# Substitutions in a minibinder against a cyclophilin TM1367-like protein

The binder covers a surface of the cyclophilin TM1367-like domain-containing protein where strands bearing tryptophan and tyrosine side chains are bordered by loops with acidic, basic and nonpolar residues.

Target sequence: MRIRILWPAGQAVATLWSTPTSAALWEALPIAASASTWGEEVYFGTPVSVPREDDARQVVEPGTVAFWTDGDSLALPYGPTPISYGNEYRPASACNVLGELDGDPQVLRTVRNGDPIRVERA

Starting design, a helical minibinder of 68 residues: SREYQVRQIERAQHENLERAHDALVEAAEEAREKGSSREALEARLEKIRQTYRRRKRELKAQLREVLQ

Predicted starting complex, target first:
């Protein structure tokens, strides 16, 4: 499954793995939201609500597409967040991991707080 | 109207997400100033998460009632 993420200054494509969360997200696309930034992470709410999976992780790699089940949100980390220890990439709480961006995650630094953001099937 | 009520609930959902993130930052900054252990900080962060999970459930219940 591939998705396109679009905001005023750019876009990114991600490849999603086959998980219960990625399947639920796929069925809910397209999604439109207002993006927020949190350190070097973009997040935004979704209409998707799913339980935490057994392999949920709080520390991830840059470019991970994560779903924050506590906030029903996509989280797109590209660097440290305000709660990171050292240089780790640490979302607000443990996330279901859905896949990864196909390209350089640093493109996400062009997202501004409040930007309209969309997620579509690619 | 129903559309207005939905928009108000969706606004509250967005605000709840932002408040959660701000509260986590505030707790992390205070822990750094006080020299709190990682364990103490993580316990406080988890309490903050629980508060926002409860609020999330409340807002979803309100939305279900509006949409029935």
């Amino acid at each position: 499954m591939r998705i396109r993420i679009l905001w005023p200054a750019g876009q990114a494509v991600a490849t999603l793995w086959s998980t219960p969360t990625s399947a639920a997200l796929w069925e809910a696309l397209p999604i439109a939201a207002s993006a927020s930034t949190w350190g070097e992470e973009v997040y935004f709410g979704t209409p998707v609500s799913v339980p935490r999976e057994d392999d949920a992780r709080q520390v991830v790699e840059p470019g991970t597409v994560a779903f924050w089940t506590d906030g029903d949100s996509l989280a797109l980390p590209y660097g440290p967040t305000p709660i990171s220890y050292g240089n780790e990439y640490r979302p607000a709480s443990a996330c279901n991991v859905l896949g990864e961006l196909d390209g350089d995650p640093q493109v996400l630094r062009t997202v501004r707080n409040g930007d309209p953001i969309r997620v579509e099937r690619a | 109207s129903r559309e207005y009520q939905v928009r108000q609930i969706e606004r509250a959902q967005h605000e709840n997400l932002e408040r959660a993130h701000d509260a986590l930052v505030e707790a992390a900054e205070e822990a750094r100033e006080k020299g709190s252990s990682r364990e103490a900080l993580e316990a406080r962060l988890e309490k903050i998460r629980q508060t926002y999970r409860r609020r999330k459930r409340e807002l979803k219940a309100q939305l279900r009632e509006v949409l029935q």

All structures and changes in binding described here came from computation, not experiment. Each variant was made from, and compared with, the best design so far, called the reference.

## Leu17Phe

In the binder's first helix, Leu17 rested against target Trp68 and Gly71. With phenylalanine there, computed binding fell sharply. The variant could not be placed reliably on the target, possibly because the ring was too bulky for this spot.

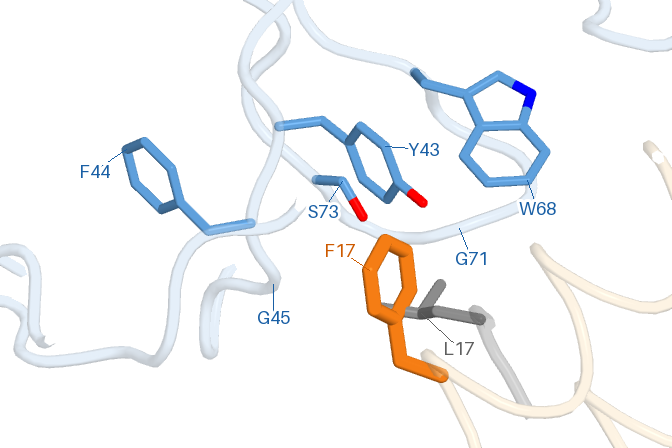
Leu17Phe near target Tyr43, Trp68 and Gly71, with the old side chain gray, the new one orange and target residues blue. Dashes in these pictures mark polar contacts in a single prediction; the text follows the consensus of the predictions, so the two can differ.

## His21Arg

Binder His21, a turn further along, lay against target Trp38, Tyr43 and Trp68, with hydrogen bonds to the first two. Arginine brought a predicted loss. No dependable binding mode emerged; a long, charged side chain may fit poorly among these rings.

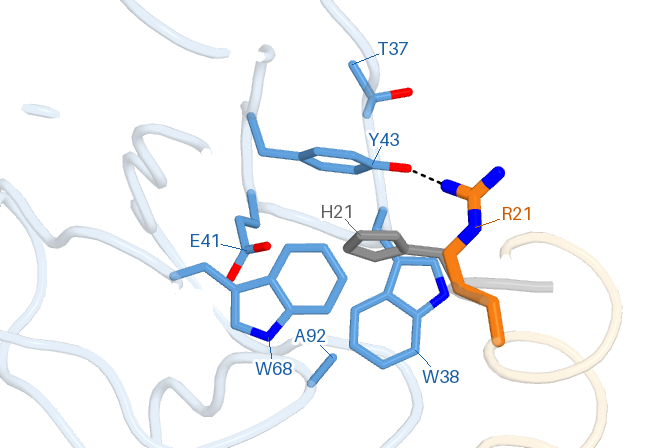
His21Arg with target Trp38, Tyr43 and Trp68.

## Leu17Ile

The binder leucine touching target Trp68 and Gly71 was exchanged for its isomer. The modelled interaction got much stronger, and this variant became the reference. Ile17 kept both partners, while binder Glu18 gained a hydrogen bond to target Tyr43. Branching nearer the backbone may suit this surface better than either leucine's shape or a ring.

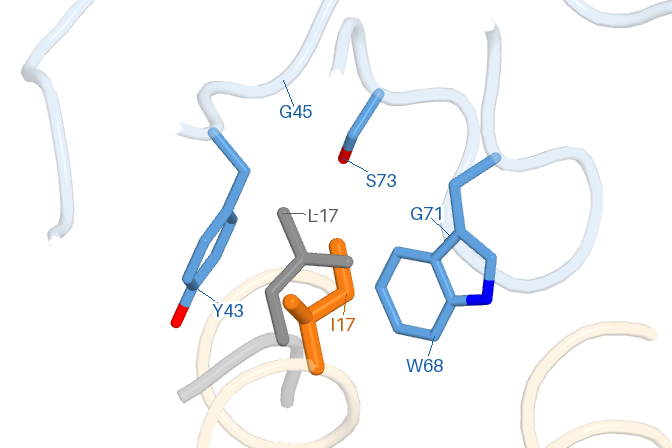
Leu17Ile with target Tyr43, Trp68 and Gly71.

## Arg38Val

In the binder's second helix, Arg38 leaned on target Tyr85. Valine left computed binding about level and was not kept. It made no lasting contact and the binder shifted, suggesting that the arginine's packing was dispensable.

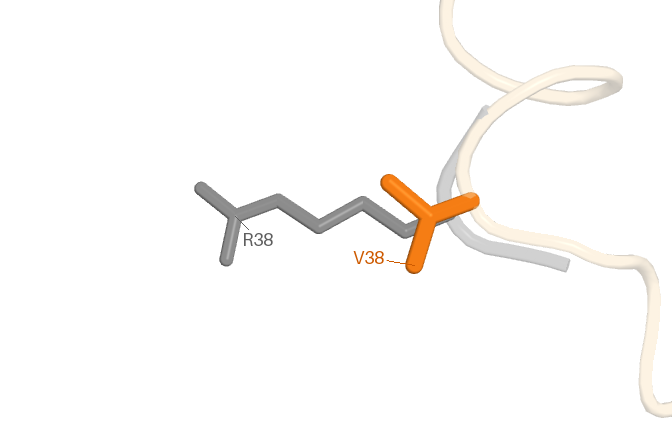
Arg38Val, with the old binder laid onto the new pose and no target residue close enough to draw.

## Leu24Ala

Leu24 of the first helix contacted target Trp38 and Ala92. The calculation disfavored alanine. It only grazed target Trp68 and Ala92, and the binder moved, taking Ile17 away from its earlier partners. Leucine's bulk probably helped seat the helix.

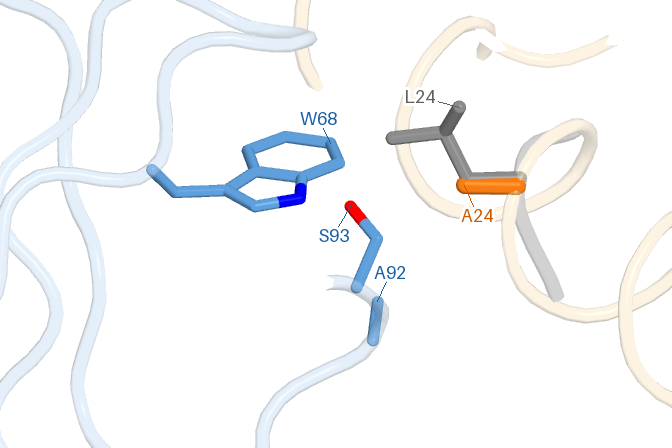
Leu24Ala near target Trp68 and Ala92, with the old binder laid onto the new pose.

## Arg49His

From the second helix, Arg49 hydrogen-bonded to the backbone of target Ala92 and touched Ser93. Histidine made little predicted difference, so the reference stood. It preserved both contacts, which apparently did not require arginine.

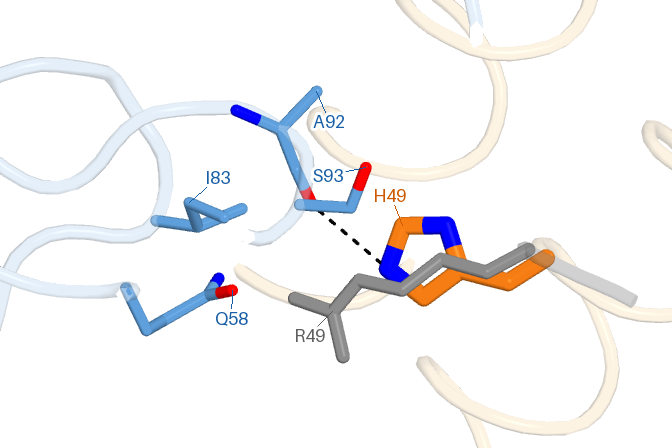
Arg49His with target Ala92 and Ser93.

## His21Phe

Phenylalanine replaced the binder histidine set among target Trp38, Tyr43 and Trp68. The result was a large predicted loss. Phe21 touched the same rings and target Ala92, but binder Ile17 lost its packing. The larger, nonpolar ring may have unsettled the neighboring turn of helix.

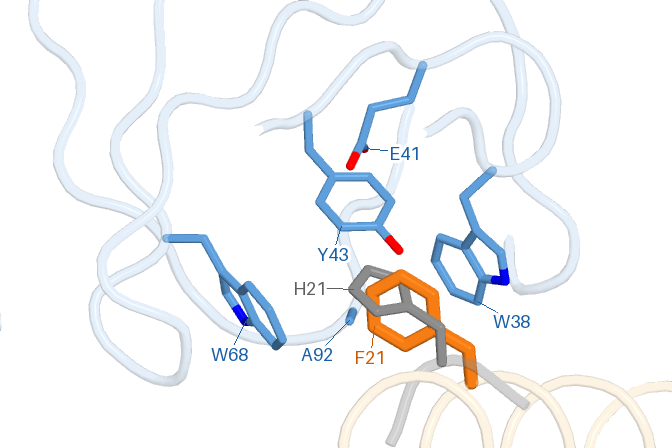
His21Phe with target Trp38, Tyr43, Trp68 and Ala92.

## Arg49Tyr

Binder Arg49, in contact with target Ala92 and Ser93, was changed to tyrosine. Computed binding went down steeply. Tyr49 retained those partners and added a hydrogen bond to target Gln58, but binder Lys56 lost its salt bridge to target Asp72. Accommodating the bulky ring may have cost more elsewhere than it earned locally.

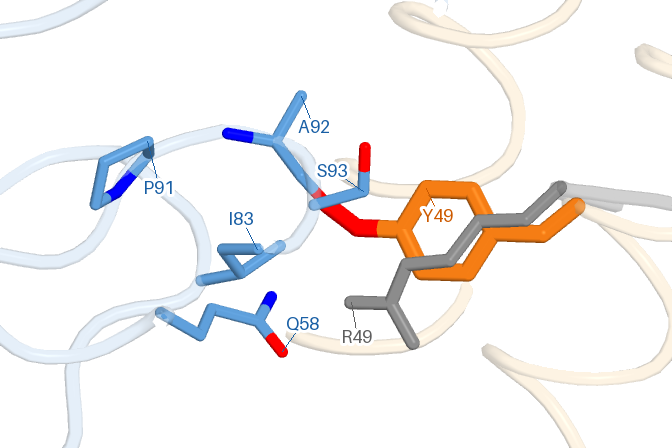
Arg49Tyr with target Gln58, Ala92 and Ser93.

## Lys60His

Late in the second helix, Lys60 formed a hydrogen bond with target Ser49 and a salt bridge with Asp72. The modelled interaction was about as strong with histidine, which was not adopted. His60 merely brushed both residues, so the lysine's bonds probably contributed little.

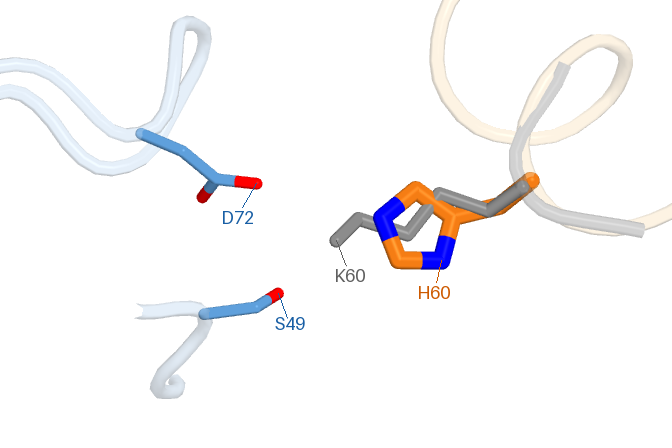
Lys60His with target Ser49 and Asp72.

## His14Lys

His14, in the first helix, had no persistent contact with the target. Lysine gave neither a predicted gain nor a loss, and histidine stayed. The new side chain also found no partner, consistent with a peripheral position.

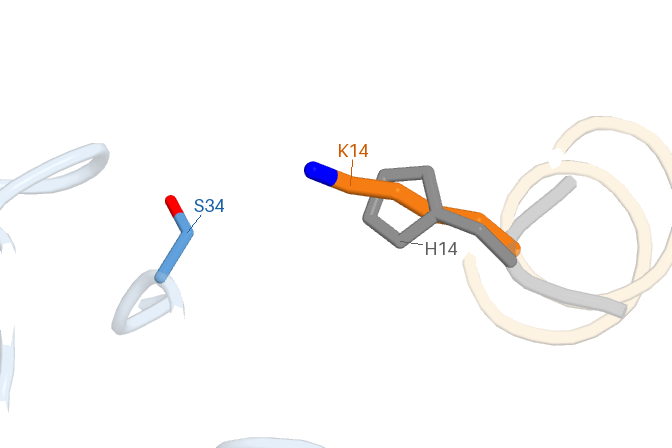
His14Lys near target Ser34.

## Tyr52Ser

The ring of Tyr52, on the second helix, lay against target Trp68 and Asp70. Serine was strongly favored by the calculation and joined Ile17 in the reference. Ser52 had no stable target contact, so the contacts do not explain the gain. One possibility is that tyrosine had crowded the interface.

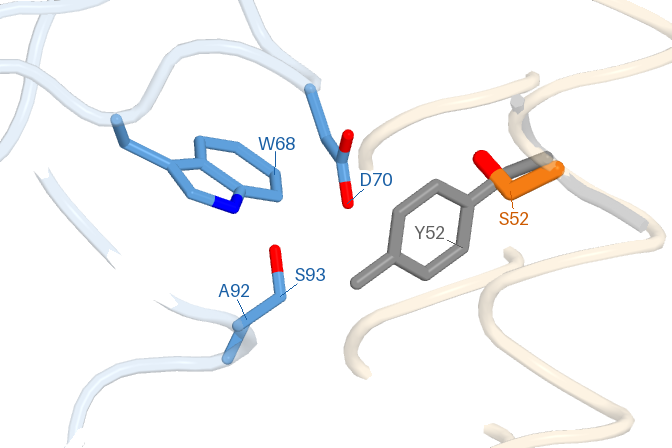
Tyr52Ser with target Trp68 and Asp70.

## Arg19Lys

Arg19 of the first helix did not consistently touch the target. Computed binding held steady with lysine, leaving the reference unchanged. Lysine likewise stayed out of contact, and keeping the charge presumably disturbed little.

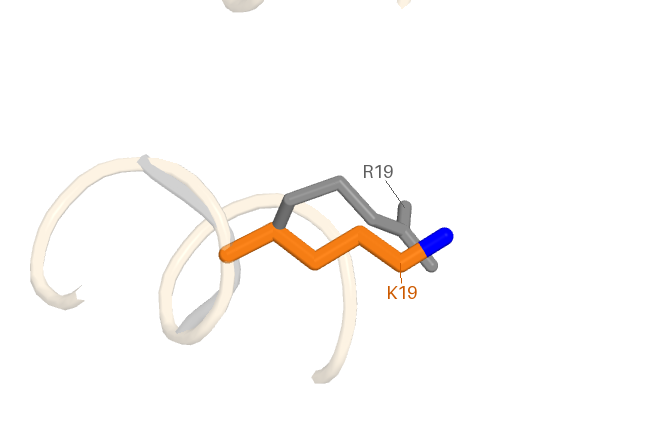
Arg19Lys, with no target residue close enough to draw.

## His21Ile

In this reference, binder His21 touched target Trp38, Tyr43, Trp68 and Ala92. Isoleucine weakened the modelled interaction. It reached the tryptophans but neither Tyr43 nor Ala92. Together with the arginine and phenylalanine results, this suggested a preference for a small, polar ring.

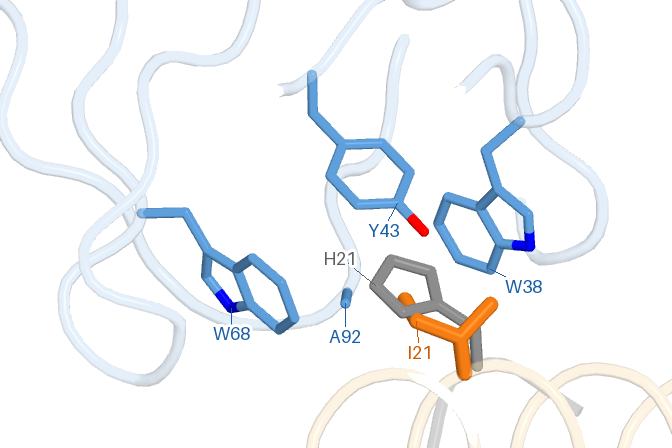
His21Ile with target Trp38, Tyr43, Trp68 and Ala92.

## Arg38Glu

This substitution reversed the charge of binder Arg38, which rested on target Tyr85. A large predicted loss followed, and the binder's placement became uncertain. Since valine had been tolerated, the added negative charge was the likelier cause, perhaps by disturbing nearby binder Glu42.

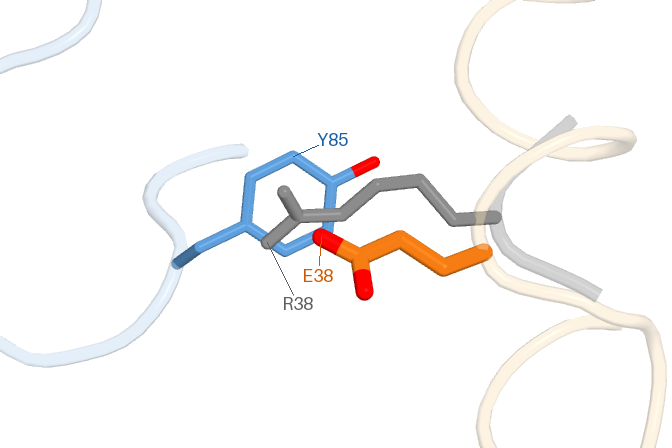
Arg38Glu near target Tyr85, with the variant laid onto the earlier design's pose.

## Glu42Met

Glu42 of the second helix packed against and hydrogen-bonded to target Tyr85, and formed a salt bridge with Arg90. The calculation heavily disfavored methionine. Met42 held no contact and the binder shifted, loosening the packing of its Ile17 and Leu24. The carboxylate probably anchored this side of the interface.

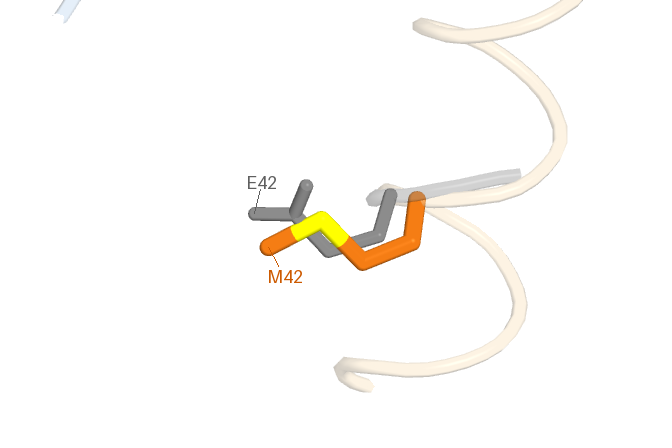
Glu42Met, with the old binder laid onto the new pose and no target residue near enough to show.

## Arg53Lys

Arg53, also in the second helix, lay against target Asp70 in a salt bridge. With lysine, the modelled interaction became far weaker. Lys53 lacked a regular partner and the binder sat differently. Charge alone seemed insufficient without arginine's reach and broad hydrogen-bonding group.

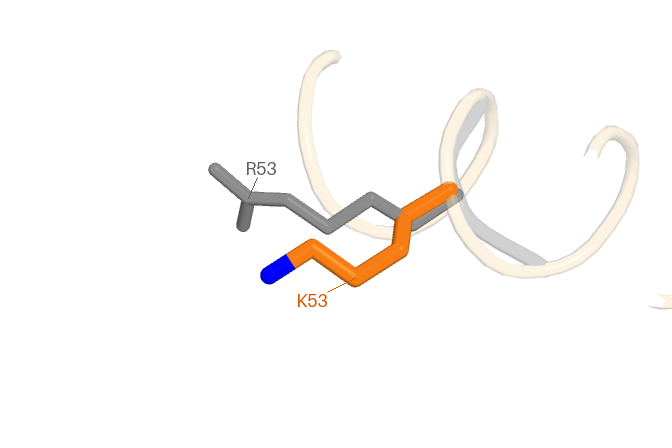
Arg53Lys, with the old binder laid onto the new pose and no target residue within drawing range.

## Ala28Glu

Ala28 of the first helix lightly touched target Pro82 and Ile83. Glutamate drove computed binding far down. It made no sustained contact, and the binder took up a different position. A larger, charged group was probably hard to bury against this nonpolar stretch of loop.

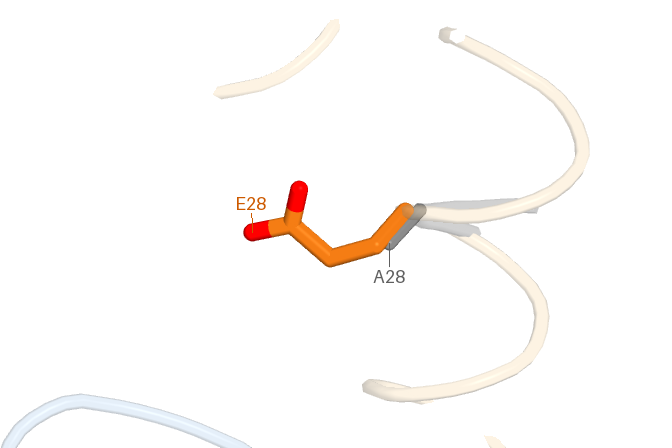
Ala28Glu, with the old binder laid onto the new pose and no target residue close enough to draw.

## Val25Ala

Val25, a turn earlier in that helix, contacted target Trp38 and Pro82. Alanine produced a predicted gain and was carried into the reference. Ala25 kept only Pro82, while binder Glu18 gained hydrogen bonds to target Ser36 and Tyr43. The smaller side chain may have let the helix settle better against the strands.

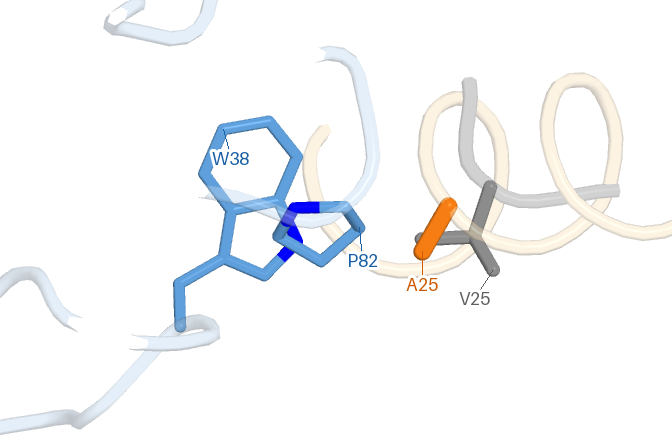
Val25Ala with target Trp38 and Pro82.

## Arg32Val

Arg32, late in the first helix, hydrogen-bonded to the backbone of target Pro82. Computed binding was essentially unchanged by valine, and arginine was retained. Val32 made no lasting contact, implying that the bond mattered little.

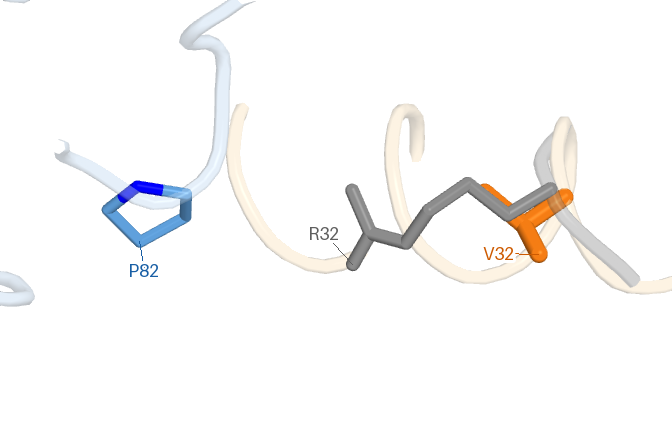
Arg32Val near target Pro82.

## Leu17Ile/Val25Ala/Tyr52Ser

The best design overall combined these three substitutions. Its predicted binding was far stronger than that of the start, and its interface was modelled with confidence.

Final sequence: SREYQVRQIERAQHENIERAHDALAEAAEEAREKGSSREALEARLEKIRQTSRRRKRELKAQLREVLQ

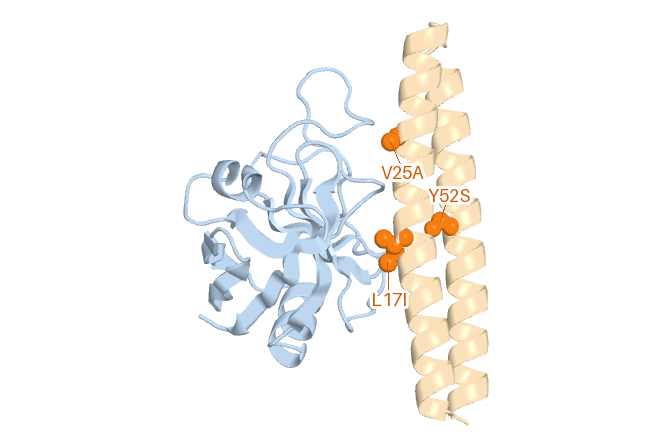
The whole final complex, with the target pale blue, the binder pale orange and the Leu17Ile/Val25Ala/Tyr52Ser side chains as orange spheres.

On the aromatic patch of target Trp38, Tyr43 and Trp68, the predictions favored closely fitted side chains from the first helix: isoleucine at 17, histidine at 21 and leucine at 24. They favored small residues nearby, with alanine at binder positions 25 and 28 facing target Pro82 and Ile83, and serine at 52 on the second helix.

At the target's polar loops, the predictions favored binder Glu42 against Tyr85 and Arg90, and binder Arg53 against Asp70. Either arginine or histidine at binder position 49 served the backbone of target Ala92. Binder positions 14, 19, 32 and 60 each tolerated the one substitution tried, and 38 tolerated valine.

The calculations argued against phenylalanine at 17 or 21, tyrosine at 49 or 52, glutamate at 28 or 38, trimming Leu24, removing the acid at 42 and using lysine at 53. On this surface, the shape and chemistry of a side chain were better guides to predicted binding than how much of the target it touched.